Client: The target is an LRAT domain-containing protein from Shewanella.

Target sequence: MNNNLKPGSLLFRSKGIVEHVGVYLGGDRVIHSSPETGVKVVLIKEFCKGKAIKVQNVEDLDVETLSTRIETIFAGSTEYCLTSRNCQHIANYLIHGTPVSPQLRWALLGGVLGSLFATYRGSNSMLYLAGGALLGCLVYSGSLKYDLLLNENEIGSAIL

Starting minibinder: SLSNKDKFILISLIILLILLKEYLEKNPGNKKAKKHLKIVTKYFDKYAKKSNDPKIYKKGKLHGKIAIFIMKSTPDPEFIIEIFYDFFIIVANN

Predicted starting complex, target first:
Amino acid sequence: MNNNLKPGSLLFRSKGIVEHVGVYLGGDRVIHSSPETGVKVVLIKEFCKGKAIKVQNVEDLDVETLSTRIETIFAGSTEYCLTSRNCQHIANYLIHGTPVSPQLRWALLGGVLGSLFATYRGSNSMLYLAGGALLGCLVYSGSLKYDLLLNENEIGSAIL
Amino acid sequence: SLSNKDKFILISLIILLILLKEYLEKNPGNKKAKKHLKIVTKYFDKYAKKSNDPKIYKKGKLHGKIAIFIMKSTPDPEFIIEIFYDFFIIVANN
């Protein structure tokens, strides 16, 4: 049976056109950053909100490094910030040591290209900028590859 | 006054000049980027003579700042340059 989650696994839940991400800590707990609460440790069932989750396993991350990075996060600001402390910034920091958001970068690229397209069309519409940003998010989401998918009823056996 | 096509081209050229100058400062031996800079400079000299509208230059500089932020934060800065260059060259040659 190879469905067991390991501490450090990335957990993705769809949130409309974007992916919400958290880091599995072991047991029944997940750390994530959300606009409502900032950085919190929550139950995995609360993270899932009744939806299936998609999993990326992470190799070569030891528990001591993960624990140290968690302590660093809680020693600083835990408030949500779209440009510096969104869910991806926190997850990438915990796993790779760098607080970056690939989704934000793709959205920004799409937005700039959308704005240029509006200029070409003779339009100043924010719809082109917003549409470009949304397409950027979709390109990012479509580029993700997952190791497994867990439905809500499979979570109990995966965390054992 | 500039056509919408020419506005697109001039703004794209401003963005590309900003990106290529920054990239080549850190990668001075990159032959592809040097070739792009030569072409972009030649087109900029041509299109800049058509207009000195400050709104176009402000927009180009703003988008250039965002493009620099993207290029500095990605593991593949050449990809960012190539996207902007390819769209520019397609429109300019059409």

All structures and binding outcomes here are computed, not measured.

Can I order Lys59→Arg/Ser73→Met/Phe87→Met without worrying about losing binding?

Consultant: No, predicted binding drops, so the starting design remains the incumbent. In the binder's third helix, Arg59 keeps lysine's hydrogen bond to target Thr119 and adds Ser125, while Met73 retains a backbone hydrogen bond to target Arg105 and also rests against it. In the fourth helix, Met87 touches target Leu116 as well as Leu113. These added contacts don't explain the decline.

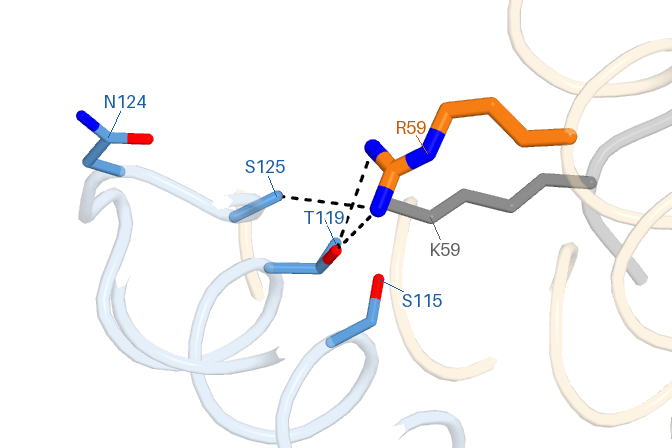
Lys59→Arg near target Thr119 and Ser125, with the old side chain gray, the new one orange and target residues blue. Only one of the repeated predictions is pictured each time, with dashes for its possible hydrogen bonds; the description keeps to bonds found in a majority of the models.

Client: Does His63→Asn/Ser73→Thr reduce the binder's affinity for the target?

Consultant: No, predicted affinity seems steady, and the incumbent stays. Binder His63, in the third helix, lies against target Val112 and Ser115 and hydrogen-bonds to the serine. The smaller asparagine keeps only Val112. Thr73 preserves the backbone bond to target Arg105. The Ser115 contact may therefore be dispensable.

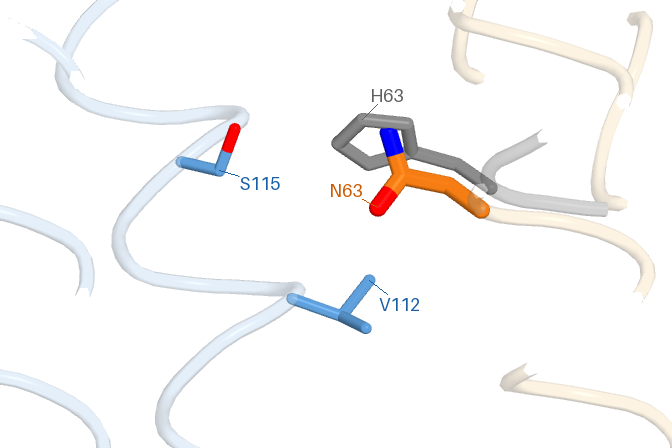
His63→Asn beside target Val112 and Ser115.

Client: State how Leu2→Met/Ile11→Gln/Thr74→Ser alters the interaction.

Consultant: The modelled interaction is enhanced, and this becomes the incumbent. In the binder's first helix, Ile11 leans on target Leu116, whereas glutamine's amide hydrogen-bonds to Thr119. Binder loop position 2 has no lasting contact either way, and loop position 74 only grazes target Arg105. Elsewhere, binder Ile70 gains contact with Arg105, while His63 stops nestling against target Ser115. The new hydrogen bond may help, but this round isolates no replacement.

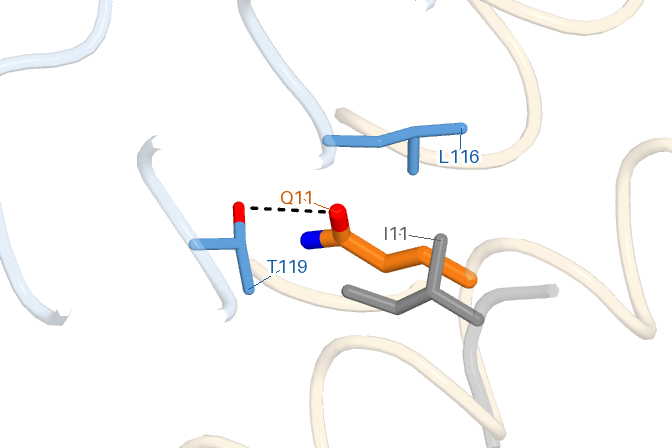
Ile11→Gln beside target Leu116 and Thr119.

Client: Determine whether binding rises after Phe8→Met/Ser74→Arg.

Consultant: No, it is predicted to fall. Met8, in the binder's first helix, still meets target Leu116 and Tyr120, though a flexible chain may cover them less well than a flat ring. Arg74 has no stable partner, and its charge may be unwelcome near target Arg105. Other contacts shuffle too: binder Ile83 moves from target Leu113 to Leu109, and binder Phe69 leaves target Leu104. Neither replacement is kept.

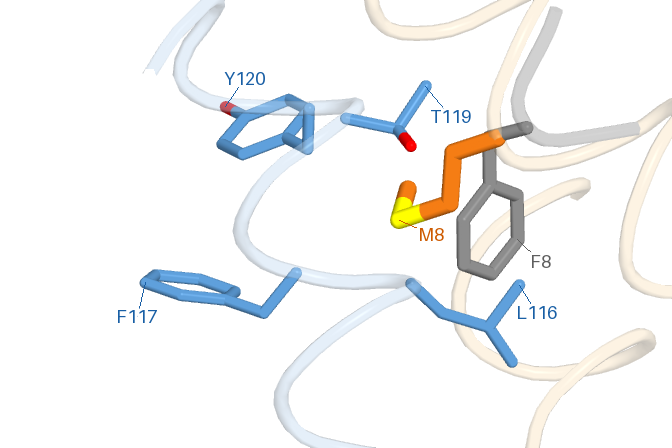
Phe8→Met near target Leu116 and Tyr120.

Client: Can I order Asp6→Glu/Ser73→Glu without risking binding?

Consultant: Yes, predicted binding improves, and both replacements join the incumbent. Binder Ser73 offers only a backbone bond to target Arg105. The longer glutamate reaches another patch, hydrogen-bonding to target His89 and the backbone of Ser101 while lying against Val100. Its carboxylate is well suited to accepting such bonds. Binder Phe69 also picks up target Thr83. Position 6, in the first helix, stays out of steady contact, so Glu73 is the likelier contributor, though that is an inference.

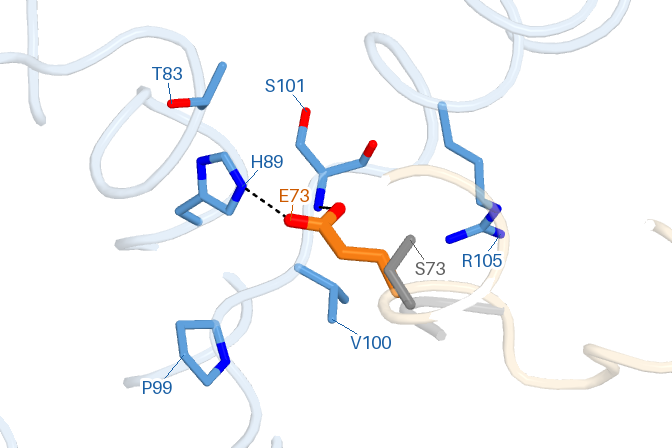
Ser73→Glu among target His89, Val100, Ser101 and Arg105.

Client: Does Phe69→Tyr/Glu73→Gln weaken affinity?

Consultant: No, computed affinity is about the same, so the incumbent stands. In the binder's third helix, Tyr69 keeps phenylalanine's contacts with target Thr83, Leu104 and Leu108 and adds a hydrogen bond to the Thr83 backbone. Neutral Gln73 gives up glutamate's bonds and merely brushes the His89 patch. A gain may be offsetting a loss, or both changes may matter little.

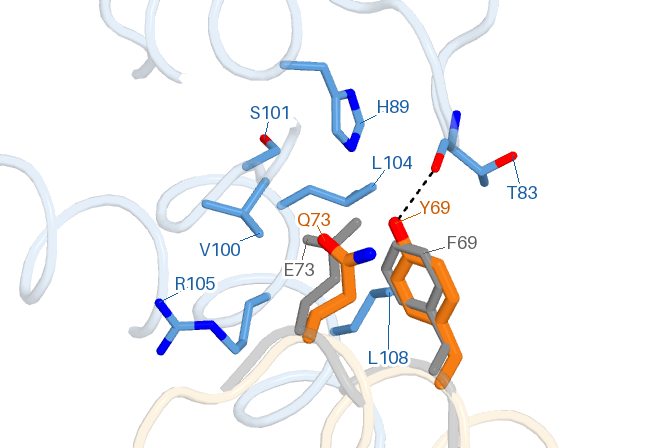
Phe69→Tyr/Glu73→Gln with target Thr83, His89, Ser101 and Leu108.

Client: How does Asn4→Glu/Lys59→Gln/Glu73→Arg alter the interaction?

Consultant: The predicted interaction is greatly diminished, and the variant is dropped. It cannot be placed reliably on the target, so its contacts are unknown. In the incumbent, first-helix Asn4 rests on target Tyr120, Lys59 bonds to target Thr119 and Ser125, and Glu73 bonds to target His89 and Ser101. All these positions change charge, which could disturb both ends of the interface at once.

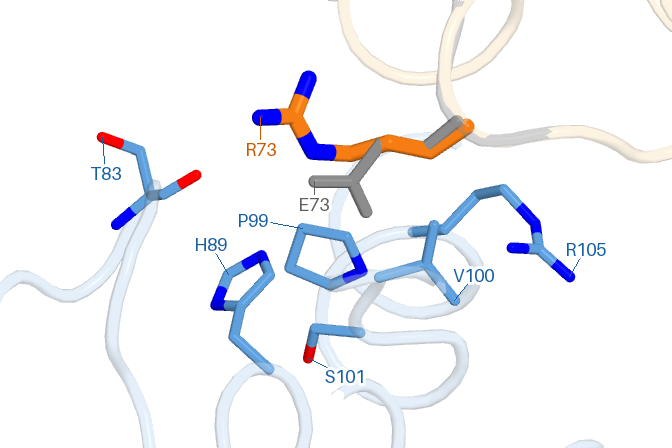
Glu73→Arg laid onto the earlier design's pose, near target His89, Ser101 and Arg105.

Client: Does binding rise after Ile70→Ala/Ile83→Lys?

Consultant: No, it falls sharply in the prediction, so the incumbent stays. Binder Ile70, in the third helix, spans target Arg105, Leu108 and Leu109, but little alanine reaches only Leu109. Fourth-helix Ile83 sits against target Leu113, whereas charged lysine finds no lasting partner. Binder Phe84 also loses target Leu109 and Val112, and binder Val91 loses target Tyr120. Removing hydrophobic bulk from this leucine-rich face probably loosens the wider interface.

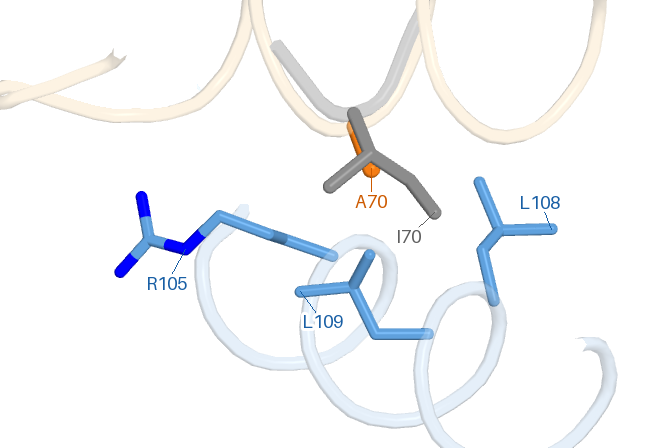
Ile70→Ala beside target Arg105, Leu108 and Leu109.

Client: Is Lys59→Gln/Ile66→Phe safe to order without losing binding?

Consultant: No, binding is expected to drop, and I would keep the incumbent. The shorter, neutral Gln59 loses lysine's hydrogen bonds to target Thr119 and Ser125. Third-helix Ile66 fits against target Leu108 and Val112, but phenylalanine only skims Val112, suggesting that shape matters as well as hydrophobicity. Binder Gln11 also loses its bond to Thr119, although binder His63 gains contact with target Ser115 and Leu116. Either replacement could be responsible.

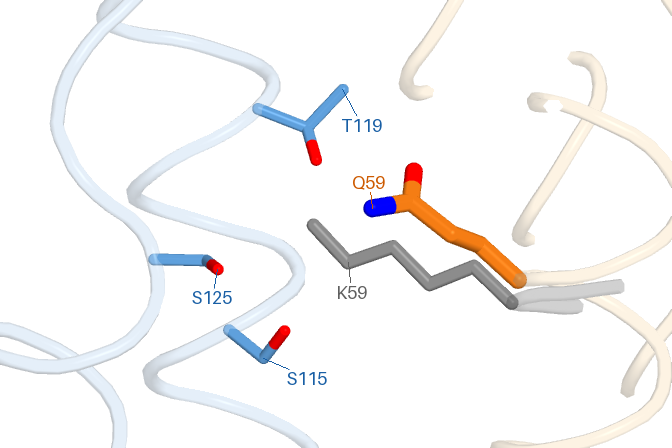
Lys59→Gln near target Ser115, Thr119 and Ser125.

Client: Does Gln11→Ile/Ile70→Val reduce affinity?

Consultant: No, modelled affinity seems unchanged, and the incumbent remains. Restoring binder Ile11 trades the hydrogen bond to target Thr119 for nonpolar contact with Leu116. The smaller Val70 holds target Arg105 and Leu108 but loses Leu109. Meanwhile binder Phe79 meets target Trp106, and binder His63 settles against target Ser115. Position 11 appears to accept either chemistry, which cautions against crediting glutamine alone for the earlier gain.

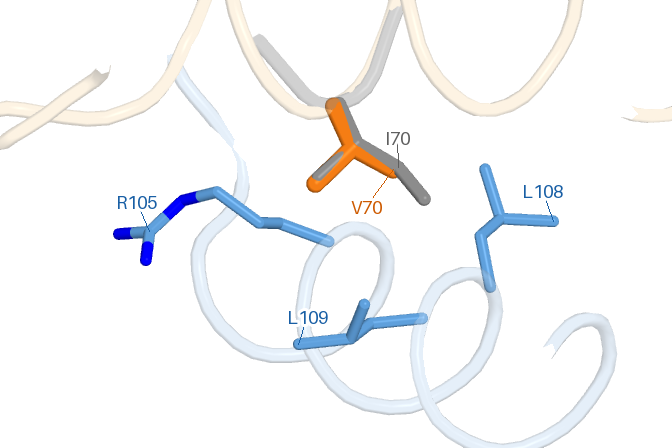
Ile70→Val beside target Arg105, Leu108 and Leu109.

Client: State what Phe8→Glu/Glu73→Gln/Val91→Asn does to the interaction.

Consultant: The computed interaction is severely diminished, with no trustworthy bound arrangement, so nothing carries forward. In the incumbent, Phe8 covers target Leu116 and Tyr120, and fourth-helix Val91 also touches that tyrosine. Charged or polar side chains would be poor partners for this nonpolar surface. Gln73 is tolerated alongside Tyr69, so suspicion falls more on the other replacements, though losing glutamate's bonds could contribute.

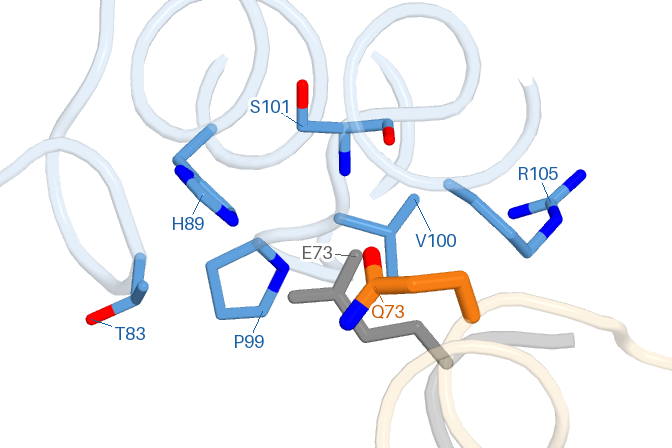
Glu73→Gln laid onto the earlier design's pose, near target His89, Val100 and Ser101.

Client: Determine whether binding rises after Asn4→Thr/Ile70→Thr/Ser74→Met.

Consultant: No, predicted binding falls steeply, and the incumbent holds. Binder Thr4 keeps contact with target Tyr120, bonds to its backbone and touches Gly122. Thr70 retains isoleucine's partners but brings a hydroxyl up to target Leu108 and Leu109, a potentially costly place for a polar group. Met74 has no steady contact. Binder Phe69 and Lys72 form backbone bonds to target Arg105, while binder Glu73 loses target His89 and Val100, and Phe69 loses target Thr83. That rearrangement may outweigh the new bonds.

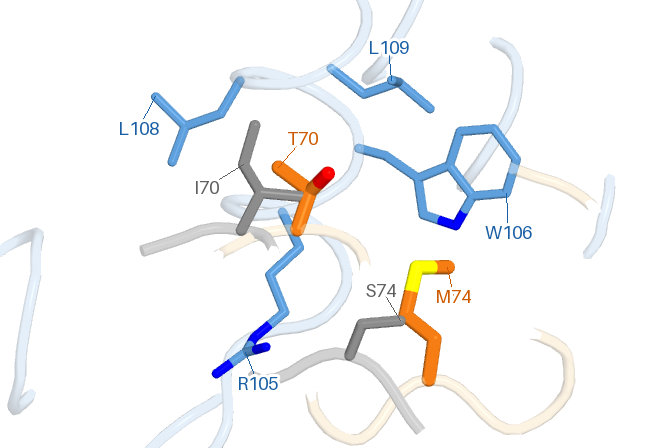
Ile70→Thr/Ser74→Met near target Arg105, Trp106, Leu108 and Leu109.

Client: Can I order Ile15→Phe/Glu73→Arg without worrying about binding?

Consultant: No, expect a large drop, leaving the incumbent in place. Binder Arg73 abandons target His89, Val100 and Ser101 for a backbone bond and contact with Arg105, bringing like charges together. First-helix Phe15 touches target Leu116 as isoleucine does, but its bulk may shift the fit. Binder Lys59 loses target Thr119 and Ser125, and binder Ile66 loses target Leu108, despite new contacts from binder His63 and Ile83. Both Arg73 variants fare very poorly, though neither tests it alone.

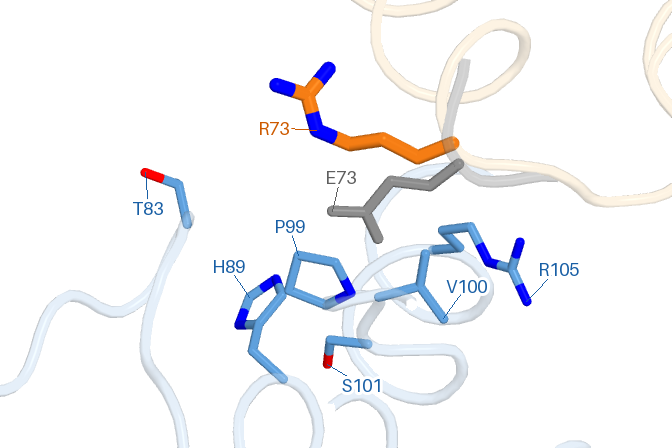
Glu73→Arg among target His89, Val100, Ser101 and Arg105.

Client: Does Gln11→Glu/Ile70→Val/Glu73→Thr reduce affinity?

Consultant: Yes, predicted affinity decreases, so these are not adopted. Binder Glu11 keeps the bond to target Thr119 and adds contact with Leu116, while Val70 again lets go of target Leu109. Short Thr73 reverts to the backbone bond with target Arg105, and binder Phe69 loses target Thr83. Since Val70 is tolerated alongside Ile11, leaving the target's His89 patch is a plausible cause, though the new charge at position 11 may also count.

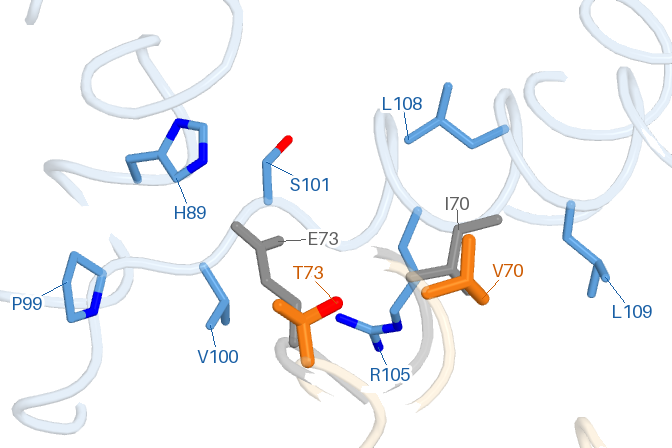
Ile70→Val/Glu73→Thr near target His89, Ser101, Arg105 and Leu109.

Client: How does Asn4→Phe/Phe8→Leu/Ile66→Gln alter the interaction?

Consultant: The modelled interaction is much diminished, with no dependable placement to read contacts from. Binder Phe4 might crowd target Tyr120, Leu8 removes the ring that covers target Leu116 and Tyr120, and Gln66 puts a polar amide where isoleucine meets target Leu108 and Val112. Their effects cannot be separated, and none is kept.

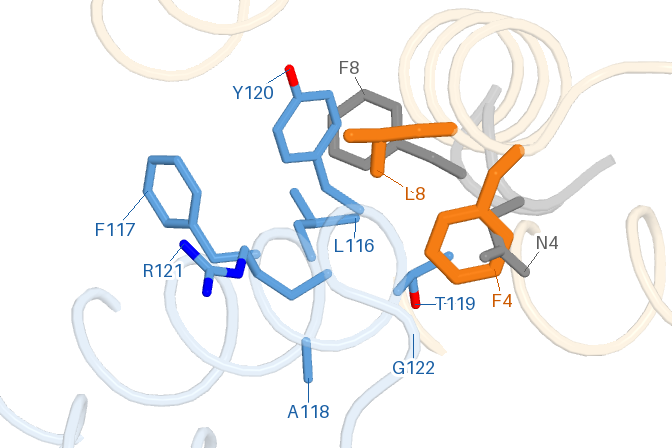
Asn4→Phe/Phe8→Leu near target Leu116, Tyr120 and Gly122.

Client: Which design is best overall?

Consultant: The incumbent from round five, carrying Leu2→Met/Asp6→Glu/Ile11→Gln/Ser73→Glu/Thr74→Ser. It is predicted to bind far better than the start, with a confidently modelled interface.

Final sequence: SMSNKEKFILQSLIILLILLKEYLEKNPGNKKAKKHLKIVTKYFDKYAKKSNDPKIYKKGKLHGKIAIFIMKESPDPEFIIEIFYDFFIIVANN

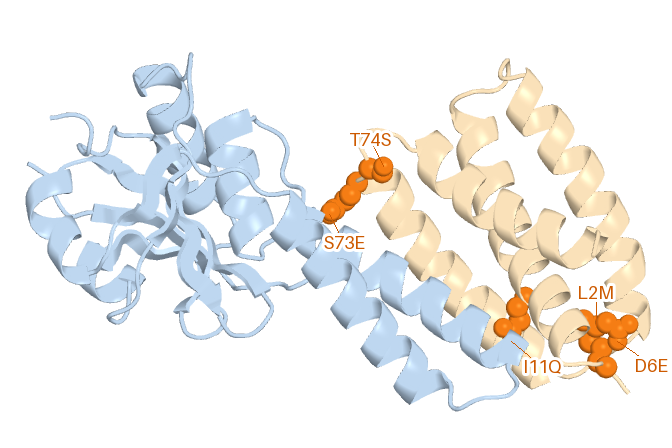
The whole final complex, with the target pale blue, the binder pale orange and side chains that differ from the start as orange spheres.

Client: What does this target want from a binder?

Consultant: The predictions favor hydrophobic cover for the target's helical stretch from Leu104 to Tyr120. Binder Ile66, Ile70, Ile83, Phe84 and Phe87 serve its middle, while Phe8, Ile15 and Val91 serve the Leu116 and Tyr120 end. They favor an aromatic ring at binder positions 8 and 69 and branched nonpolar side chains at 66 and 70.

At the edges, they favor binder Lys59 toward target Thr119 and Ser125, and Glu73 toward target His89 and Ser101. Binder position 11 appears to take glutamine or isoleucine, and small residues remain preferred at 4 and 74.

Because replacements always come in groups, the warnings are inferences: avoid polar or charged side chains at binder positions 8, 66, 70, 83 and 91, alanine at 70, a bulky ring at 66, and arginine at 73 or 74.